# Fitting a nanobody to an acidic, partly greasy face of TipA

How do you cover a patch of nonpolar side chains when carboxylates lie all around it? That is the problem at this site on TipA, an HTH-type transcriptional activator from actinomycetes. Its helices and a nearby loop mix valines, leucines and a tryptophan with aspartates and glutamates, which are costly to bury without a polar partner.

Target: MTSMVDSEIDGDATVGVAAEVLGLTVRTLHHWDEIGLASPSRRTPAGYRLYTWDDLERLGRVVAYREAGLTLDAIRDVLDDATTEIGSTLREQRARLAERIHDLQQLDERLERMTDAHERGILMSDDEQREAFGEDWDPQQSRAARFVWGGSKQWAQFAEHSASRSQSQWRALSEAMSTLQRDLADAVRRSVKPGSQEADDLAERHRELFSNFFPLTRQMQVCLARMFEADPGFASYYNGIGDGLSTWFRQSIDESARHHGIDPDTATWE

Starting nanobody (VHH): DVQLQASGGGSVQAGGSLRLSCVASQNLSPGSILGWYRQVPGSQRERVALIFLRGAYYAGSVEGRFTISRDNAKNSIYLQMNNLKPEDSAVYYCRAHDGGDYWGQGTQVTVSS

Numbering is sequential along each chain, not an antibody scheme. Every structure and every change in binding here is predicted, not measured. Each step makes one or two swaps in the best binder so far, the incumbent, and is judged against it.

## Step 1: methionine in place of Leu53

Leu53, in CDR2, rests against the target's Gly60. I'd call methionine neutral for predicted binding, so leucine stays. Methionine covers the same glycine, and binder Gly55 gains a backbone hydrogen bond with target Val21. Either nonpolar chain seems adequate here.

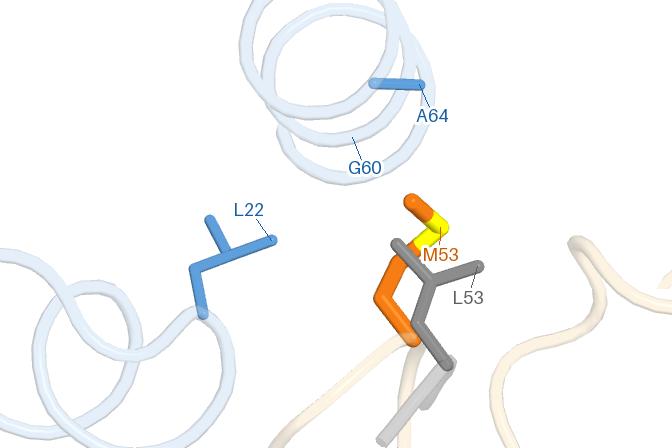
Methionine (new, orange) in place of Leu53 (old, gray), with target Leu22, Gly60 and Ala64 in blue. Throughout, dashed lines are the polar contacts of just the one model drawn; the text goes by what most predictions agree on, which may be fewer bonds.

## Step 2: tyrosine in place of Leu50

Leu50, also in CDR2, lies against the target's Trp53. With tyrosine, the predicted affinity falls, and the swap is dropped. The variant cannot be placed reliably on the target, so I can only guess that the rigid ring needs too much room.

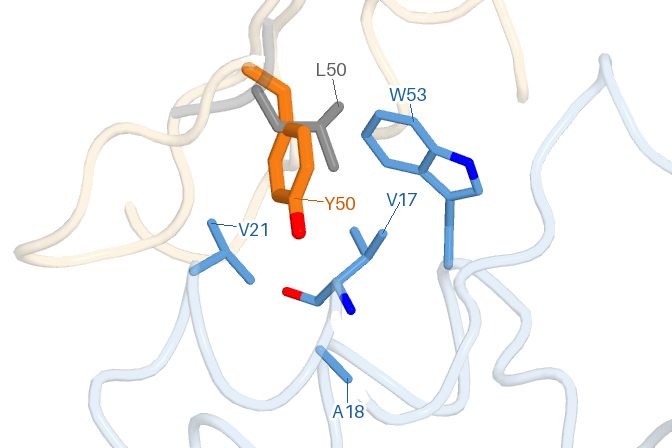
Tyrosine in place of Leu50, laid onto the earlier pose, near target Val17, Val21 and Trp53.

## Step 3: serine in place of Asp101

Asp101, in CDR3, has no lasting contact with the target. It seems that the serine variant binds about as strongly as the incumbent in the model, so aspartate stays. Serine finds no partner either, although binder Gly99 gains a backbone hydrogen bond to target Glu57. This charge is probably too peripheral to matter.

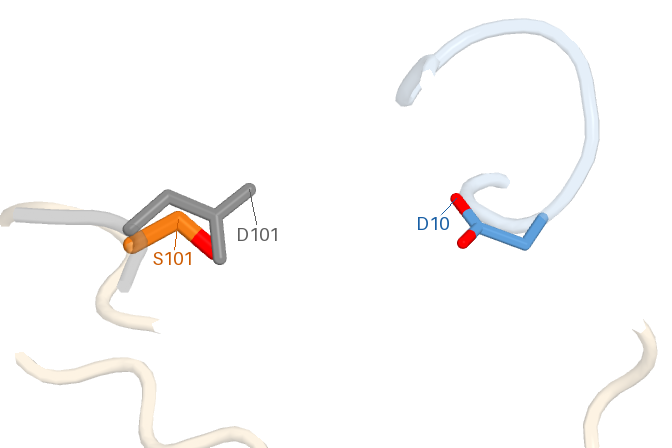
Serine in place of Asp101, with target Asp10.

## Step 4: glutamate in place of Gly55, glutamine in place of Arg95

Gly55, in CDR2, only grazes target Val21. Arg95, in CDR3, hydrogen-bonds to the backbone of target Asp10 and leans on target Trp53. For predicted binding, the pair is very harmful and is discarded. No dependable pose emerges. Adding a negative charge and removing a positive one plausibly suits an acidic surface poorly, but this step cannot apportion the blame.

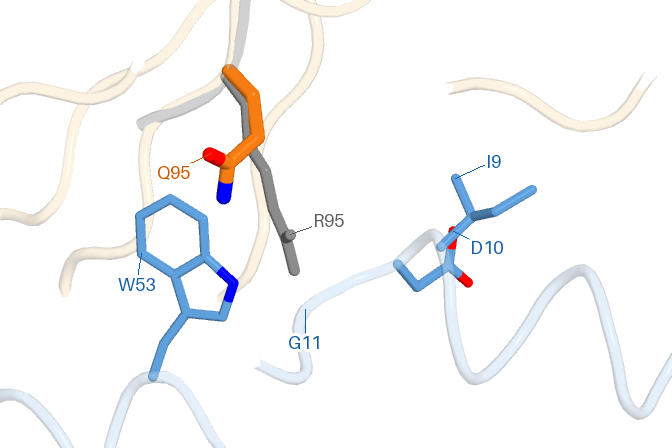
Glutamine in place of Arg95, laid onto the earlier pose, near target Asp10 and Trp53.

## Step 5: tyrosine in place of Ile33

Ile33, in CDR1, nestles against the target's Trp53 and Leu56. I'd call tyrosine a heavy loser for predicted binding, and it is dropped. The model settles on no convincing complex. My inference is that a large aromatic ring cannot fit where isoleucine sits.

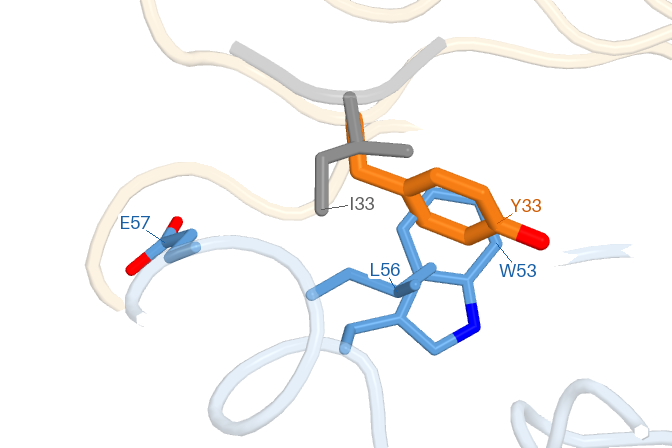
Tyrosine in place of Ile33, laid onto the earlier pose, near target Trp53, Leu56 and Glu57.

## Step 6: phenylalanine in place of Leu53, glutamine in place of His97

Binder Leu53 covers target Gly60, while His97, in CDR3, lies against target Trp53. With these two swaps, the computed affinity falls sharply, and neither is kept. There is no trustworthy pose to inspect. The added ring could crowd the helix, or the lost ring could leave the tryptophan less well covered.

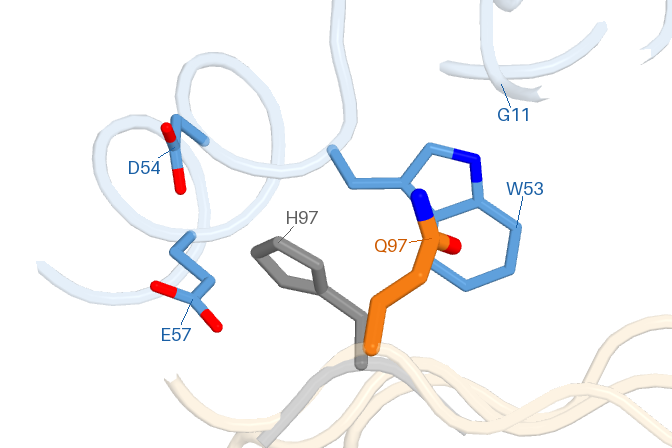
Glutamine in place of His97, laid onto the earlier pose, near target Trp53, Asp54 and Glu57.

## Step 7: phenylalanine in place of Tyr58

Tyr58, in CDR2, just brushes the target's Glu20. It seems that the phenylalanine variant is predicted to bind about as strongly as the incumbent, so tyrosine remains. The contact is equally marginal afterward, suggesting that the hydroxyl contributes little.

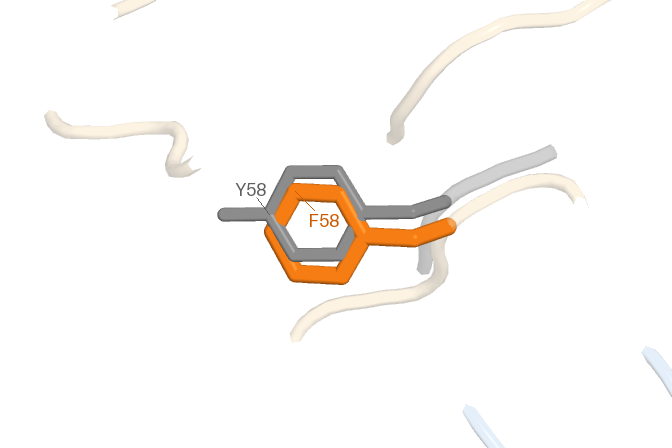
Phenylalanine in place of Tyr58, with no target residue close enough to draw.

## Step 8: isoleucine in place of Phe52, asparagine in place of Tyr57

Both positions are in CDR2. Phe52 spans the target's Val21, Leu22, Leu56 and Gly60, and Tyr57 lies on its Val17 and Glu20. For predicted binding, the pair is beneficial, and this variant becomes the incumbent.

Ile52 keeps target Val21 and Leu22, while Asn57 hydrogen-bonds to target Glu20 and touches Val21. The binder shifts, bringing its Pro30 onto target Ala64, its Leu50 onto target Val21, and its Tyr37 into a hydrogen bond with target Asp10. Shedding two rings may let it seat better, and an amide is a natural partner for a carboxylate, but neither swap can be credited alone.

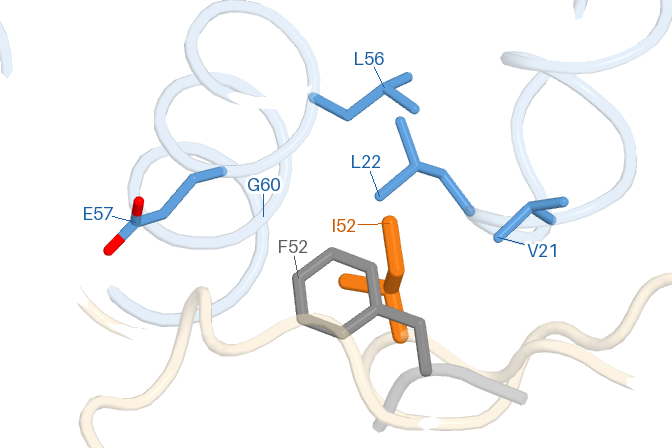
Isoleucine in place of Phe52, with target Val21, Leu22, Leu56 and Gly60.

## Step 9: tyrosine in place of Ala56

Ala56, in CDR2, skims the target's Glu20 and Val21. I'd call tyrosine neutral for modelled binding, so alanine stays. In a shifted pose, the tyrosine meets target Met1 and makes a backbone hydrogen bond with target Thr2, while binder Arg47 forms a salt bridge with target Asp6. Binder Tyr37 loses its bond to target Asp10, and binder Leu50 and Asn57 leave target Val21. Gains and losses apparently cancel.

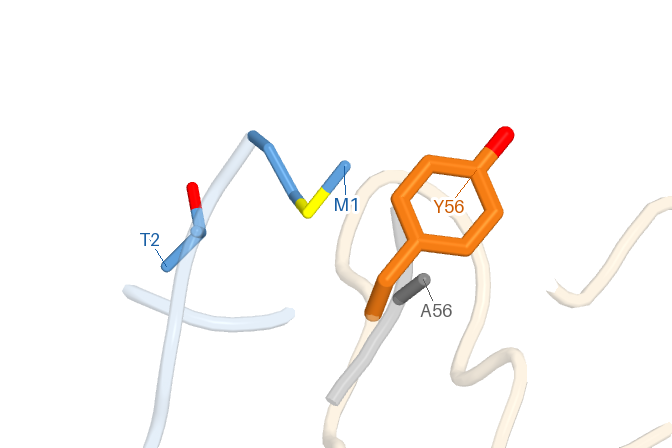
Tyrosine in place of Ala56, with the old binder laid onto the new pose, near target Met1 and Thr2.

## Step 10: valine in place of Ile33

In the incumbent, Ile33 touches the target's Trp53, Leu56 and Glu57. With valine, the predicted affinity rises, and the swap is carried forward.

Valine keeps those partners with one carbon fewer, and the pose moves again. Binder Asn57 now lies against target Glu20, and binder His97 against target Asp54. Binder Pro30 leaves target Ala64, while target Asp10 loses a hydrogen bond from binder Tyr37 and a salt bridge with binder Arg95. A gain despite those losses suggests that a snug fit at position 33 counts for more.

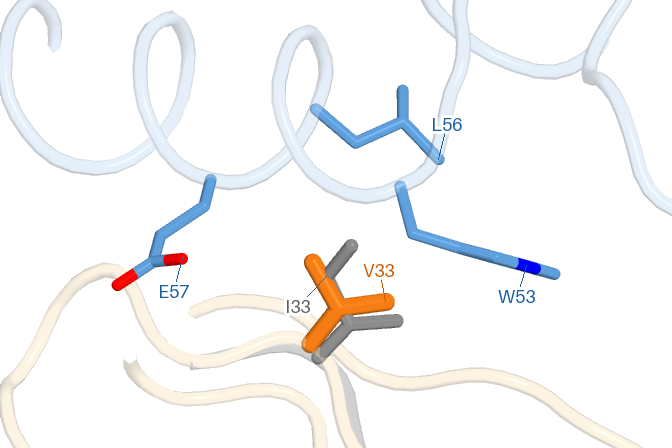
Valine in place of Ile33, with target Trp53, Leu56 and Glu57.

## Step 11: histidine in place of both Arg54 and Asp101

Arg54, in CDR2, forms a salt bridge with target Glu67, and Asp101 has no regular partner. It seems that the double histidine variant matches the incumbent in predicted strength, so it is not adopted. His54 hydrogen-bonds to target Glu67, and His101 to target Asp6. The new bond may offset a weakened one, or both positions may simply be tolerant.

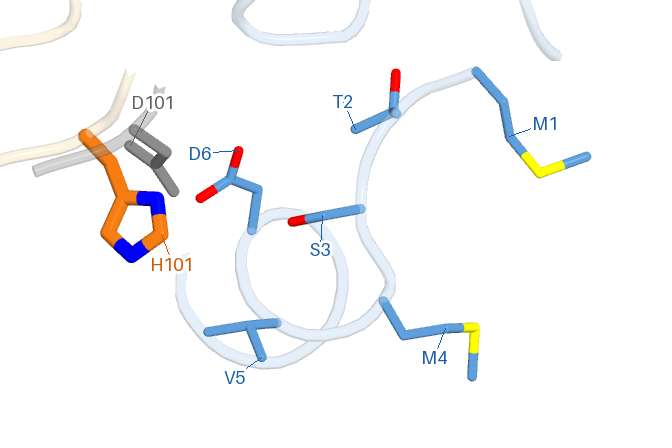
Histidine in place of Asp101, with the target stretch from Met1 to Asp6.

## Step 12: leucine in place of Val33

Val33 sits against the target's Trp53, Leu56 and Glu57. For computed binding, leucine is harmful, so valine stays. Leucine holds on to the tryptophan alone, and new contacts from binder Tyr37 and Arg47 to target Asp10, including a salt bridge, do not compensate. Longer and branched farther out, leucine probably props the surfaces apart.

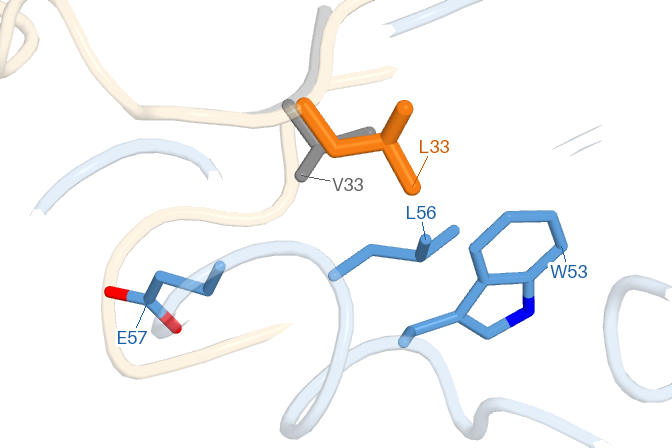
Leucine in place of Val33, with target Trp53, Leu56 and Glu57.

## Step 13: proline in place of Val33

Again the swap replaces the valine touching target Trp53, Leu56 and Glu57. I'd call proline a winner for predicted binding, and it becomes part of the incumbent. Its partners are the same, so the contacts don't explain the gain. A compact ring fits the apparent preference for small side chains here, and it may also steady the backbone.

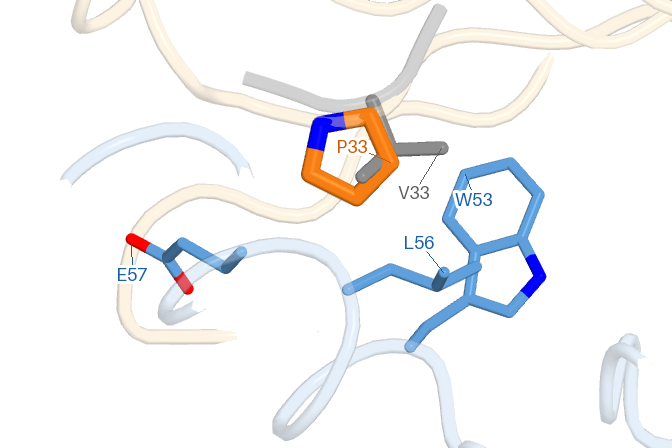
Proline in place of Val33, with target Trp53, Leu56 and Glu57.

## Step 14: valine in place of Ala56

Ala56 is still only just within reach of target Glu20 and Val21. With valine, the predicted affinity stays about where it is, and alanine is retained. Valine makes no firmer contact, though binder Tyr37 gains a hydrogen bond to target Trp53. As with tyrosine, extra bulk here seems to buy nothing.

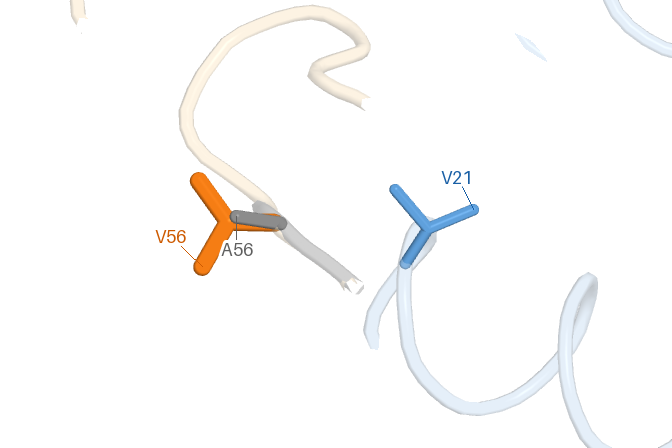
Valine in place of Ala56, with target Val21.

## Step 15: isoleucine in place of Arg95, asparagine in place of His97

Arg95 bonds to the backbone of target Asp10 and leans on target Trp53. His97 touches the target's Trp53, Asp54 and Glu57, hydrogen-bonding to Asp54. It seems that this variant binds less strongly than the incumbent in the model, so both swaps are dropped.

Both new residues reach the tryptophan, and Asn97 keeps the hydrogen bond. But Ile95 cannot replace the bond to target Asp10, and Asn97 no longer packs against either acid. Binder Tyr37 gains a bond to target Trp53, while binder Asp101 ends up near the like-charged target Asp54. Either swap could account for the loss.

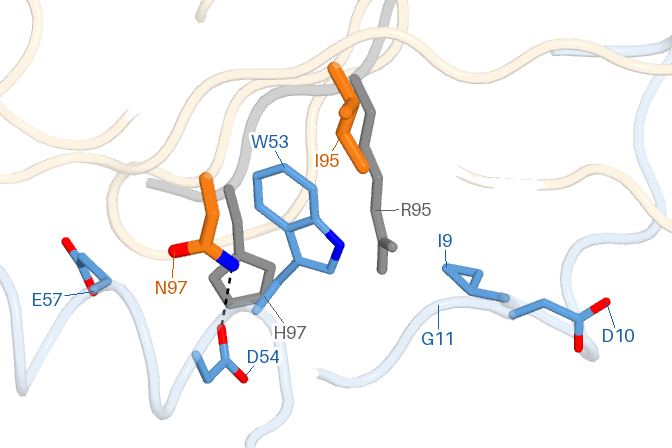
Isoleucine in place of Arg95 and asparagine in place of His97, with target Asp10, Trp53, Asp54 and Glu57.

## Step 16: glutamine in place of Arg95

This time only Arg95 changes, the residue bridging the target's Asp10 backbone and Trp53. For predicted binding, glutamine is harmful, so arginine stays. Glutamine still touches the tryptophan but misses the backbone bond, just as isoleucine does. Arginine's reach and positive charge are the likely advantages. This swap may thus explain some of the loss in step 4, although the background differs.

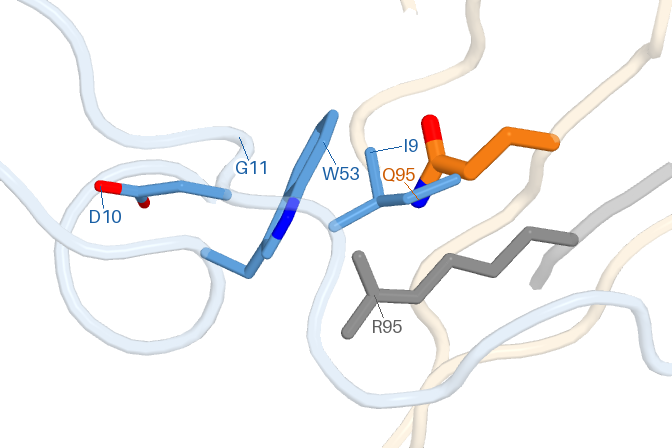
Glutamine in place of Arg95, with target Ile9, Asp10, Gly11 and Trp53.

## Step 17: tryptophan in place of Gly35, valine in place of Ile52

Gly35, in CDR1, hardly reaches target Trp53, while Ile52 sits on the target's Val21, Leu22 and Leu56. I'd call the pair a severe loser for predicted binding, and it is rejected.

The new tryptophan meets target Trp53, but binder Pro33 and Tyr37 lose their hold on that residue. Val52 no longer reaches target Leu56, and binder Arg47 loses its bond to the target's Gly11 backbone, although binder Gly55 gains one with target Val21. I suspect the bulky ring displaces its neighbors, but the shorter valine may share the blame.

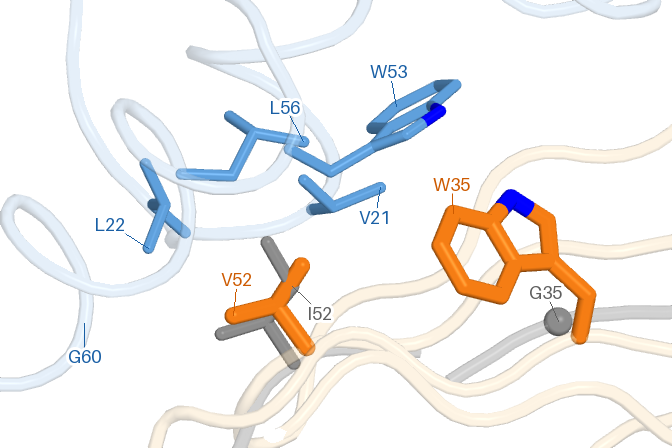
Tryptophan in place of Gly35 and valine in place of Ile52, with target Val21, Leu22, Trp53 and Leu56.

## The resulting design and what this site wants

The best design comes from step 13, with proline in place of Ile33, isoleucine in place of Phe52 and asparagine in place of Tyr57. It is predicted to bind far better than the start, with a confidently modelled interface.

Final nanobody: DVQLQASGGGSVQAGGSLRLSCVASQNLSPGSPLGWYRQVPGSQRERVALIILRGANYAGSVEGRFTISRDNAKNSIYLQMNNLKPEDSAVYYCRAHDGGDYWGQGTQVTVSS

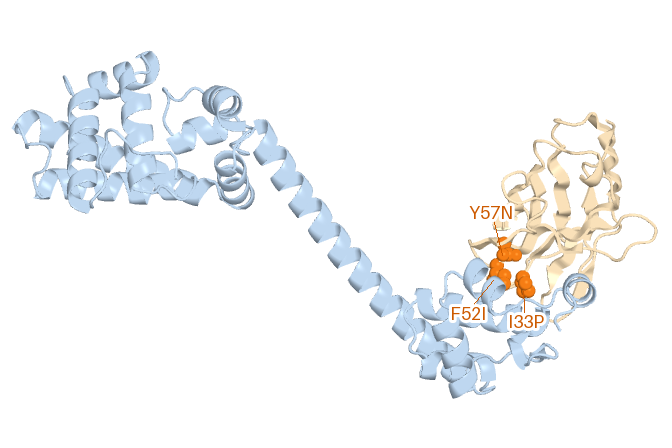
The whole final complex, with the target pale blue, the binder pale orange and the side chains that differ from the start as orange spheres.

The predictions favor close, modestly sized packing around the target's Trp53, which binder Pro33, Tyr37, Leu50, Arg95 and His97 all touch. Position 33 does best with a compact nonpolar residue: proline beats valine, which beats isoleucine and leucine. Binder Leu50 and Ile52 cover the neighboring patch at target Val21, with Ile52 extending to Leu22 and Leu56.

Around the rim, the predictions favor hydrogen-bond donors. Binder Arg95 reaches the backbone of target Asp10 and has the clearest individual support. Binder Asn57 serves target Glu20, His97 serves target Asp54, and Arg54 pairs with target Glu67, though these three are changed only alongside other swaps. The swaps tried at binder positions 56, 58 and 101 make little difference.

The predictions argue against tyrosine at binder positions 33 and 50, against giving up Arg95 and, less certainly, against tryptophan at 35. Above all, they favor leaving room for the target's tryptophan, since extra contacts at the edges do not appear to make up for crowding it.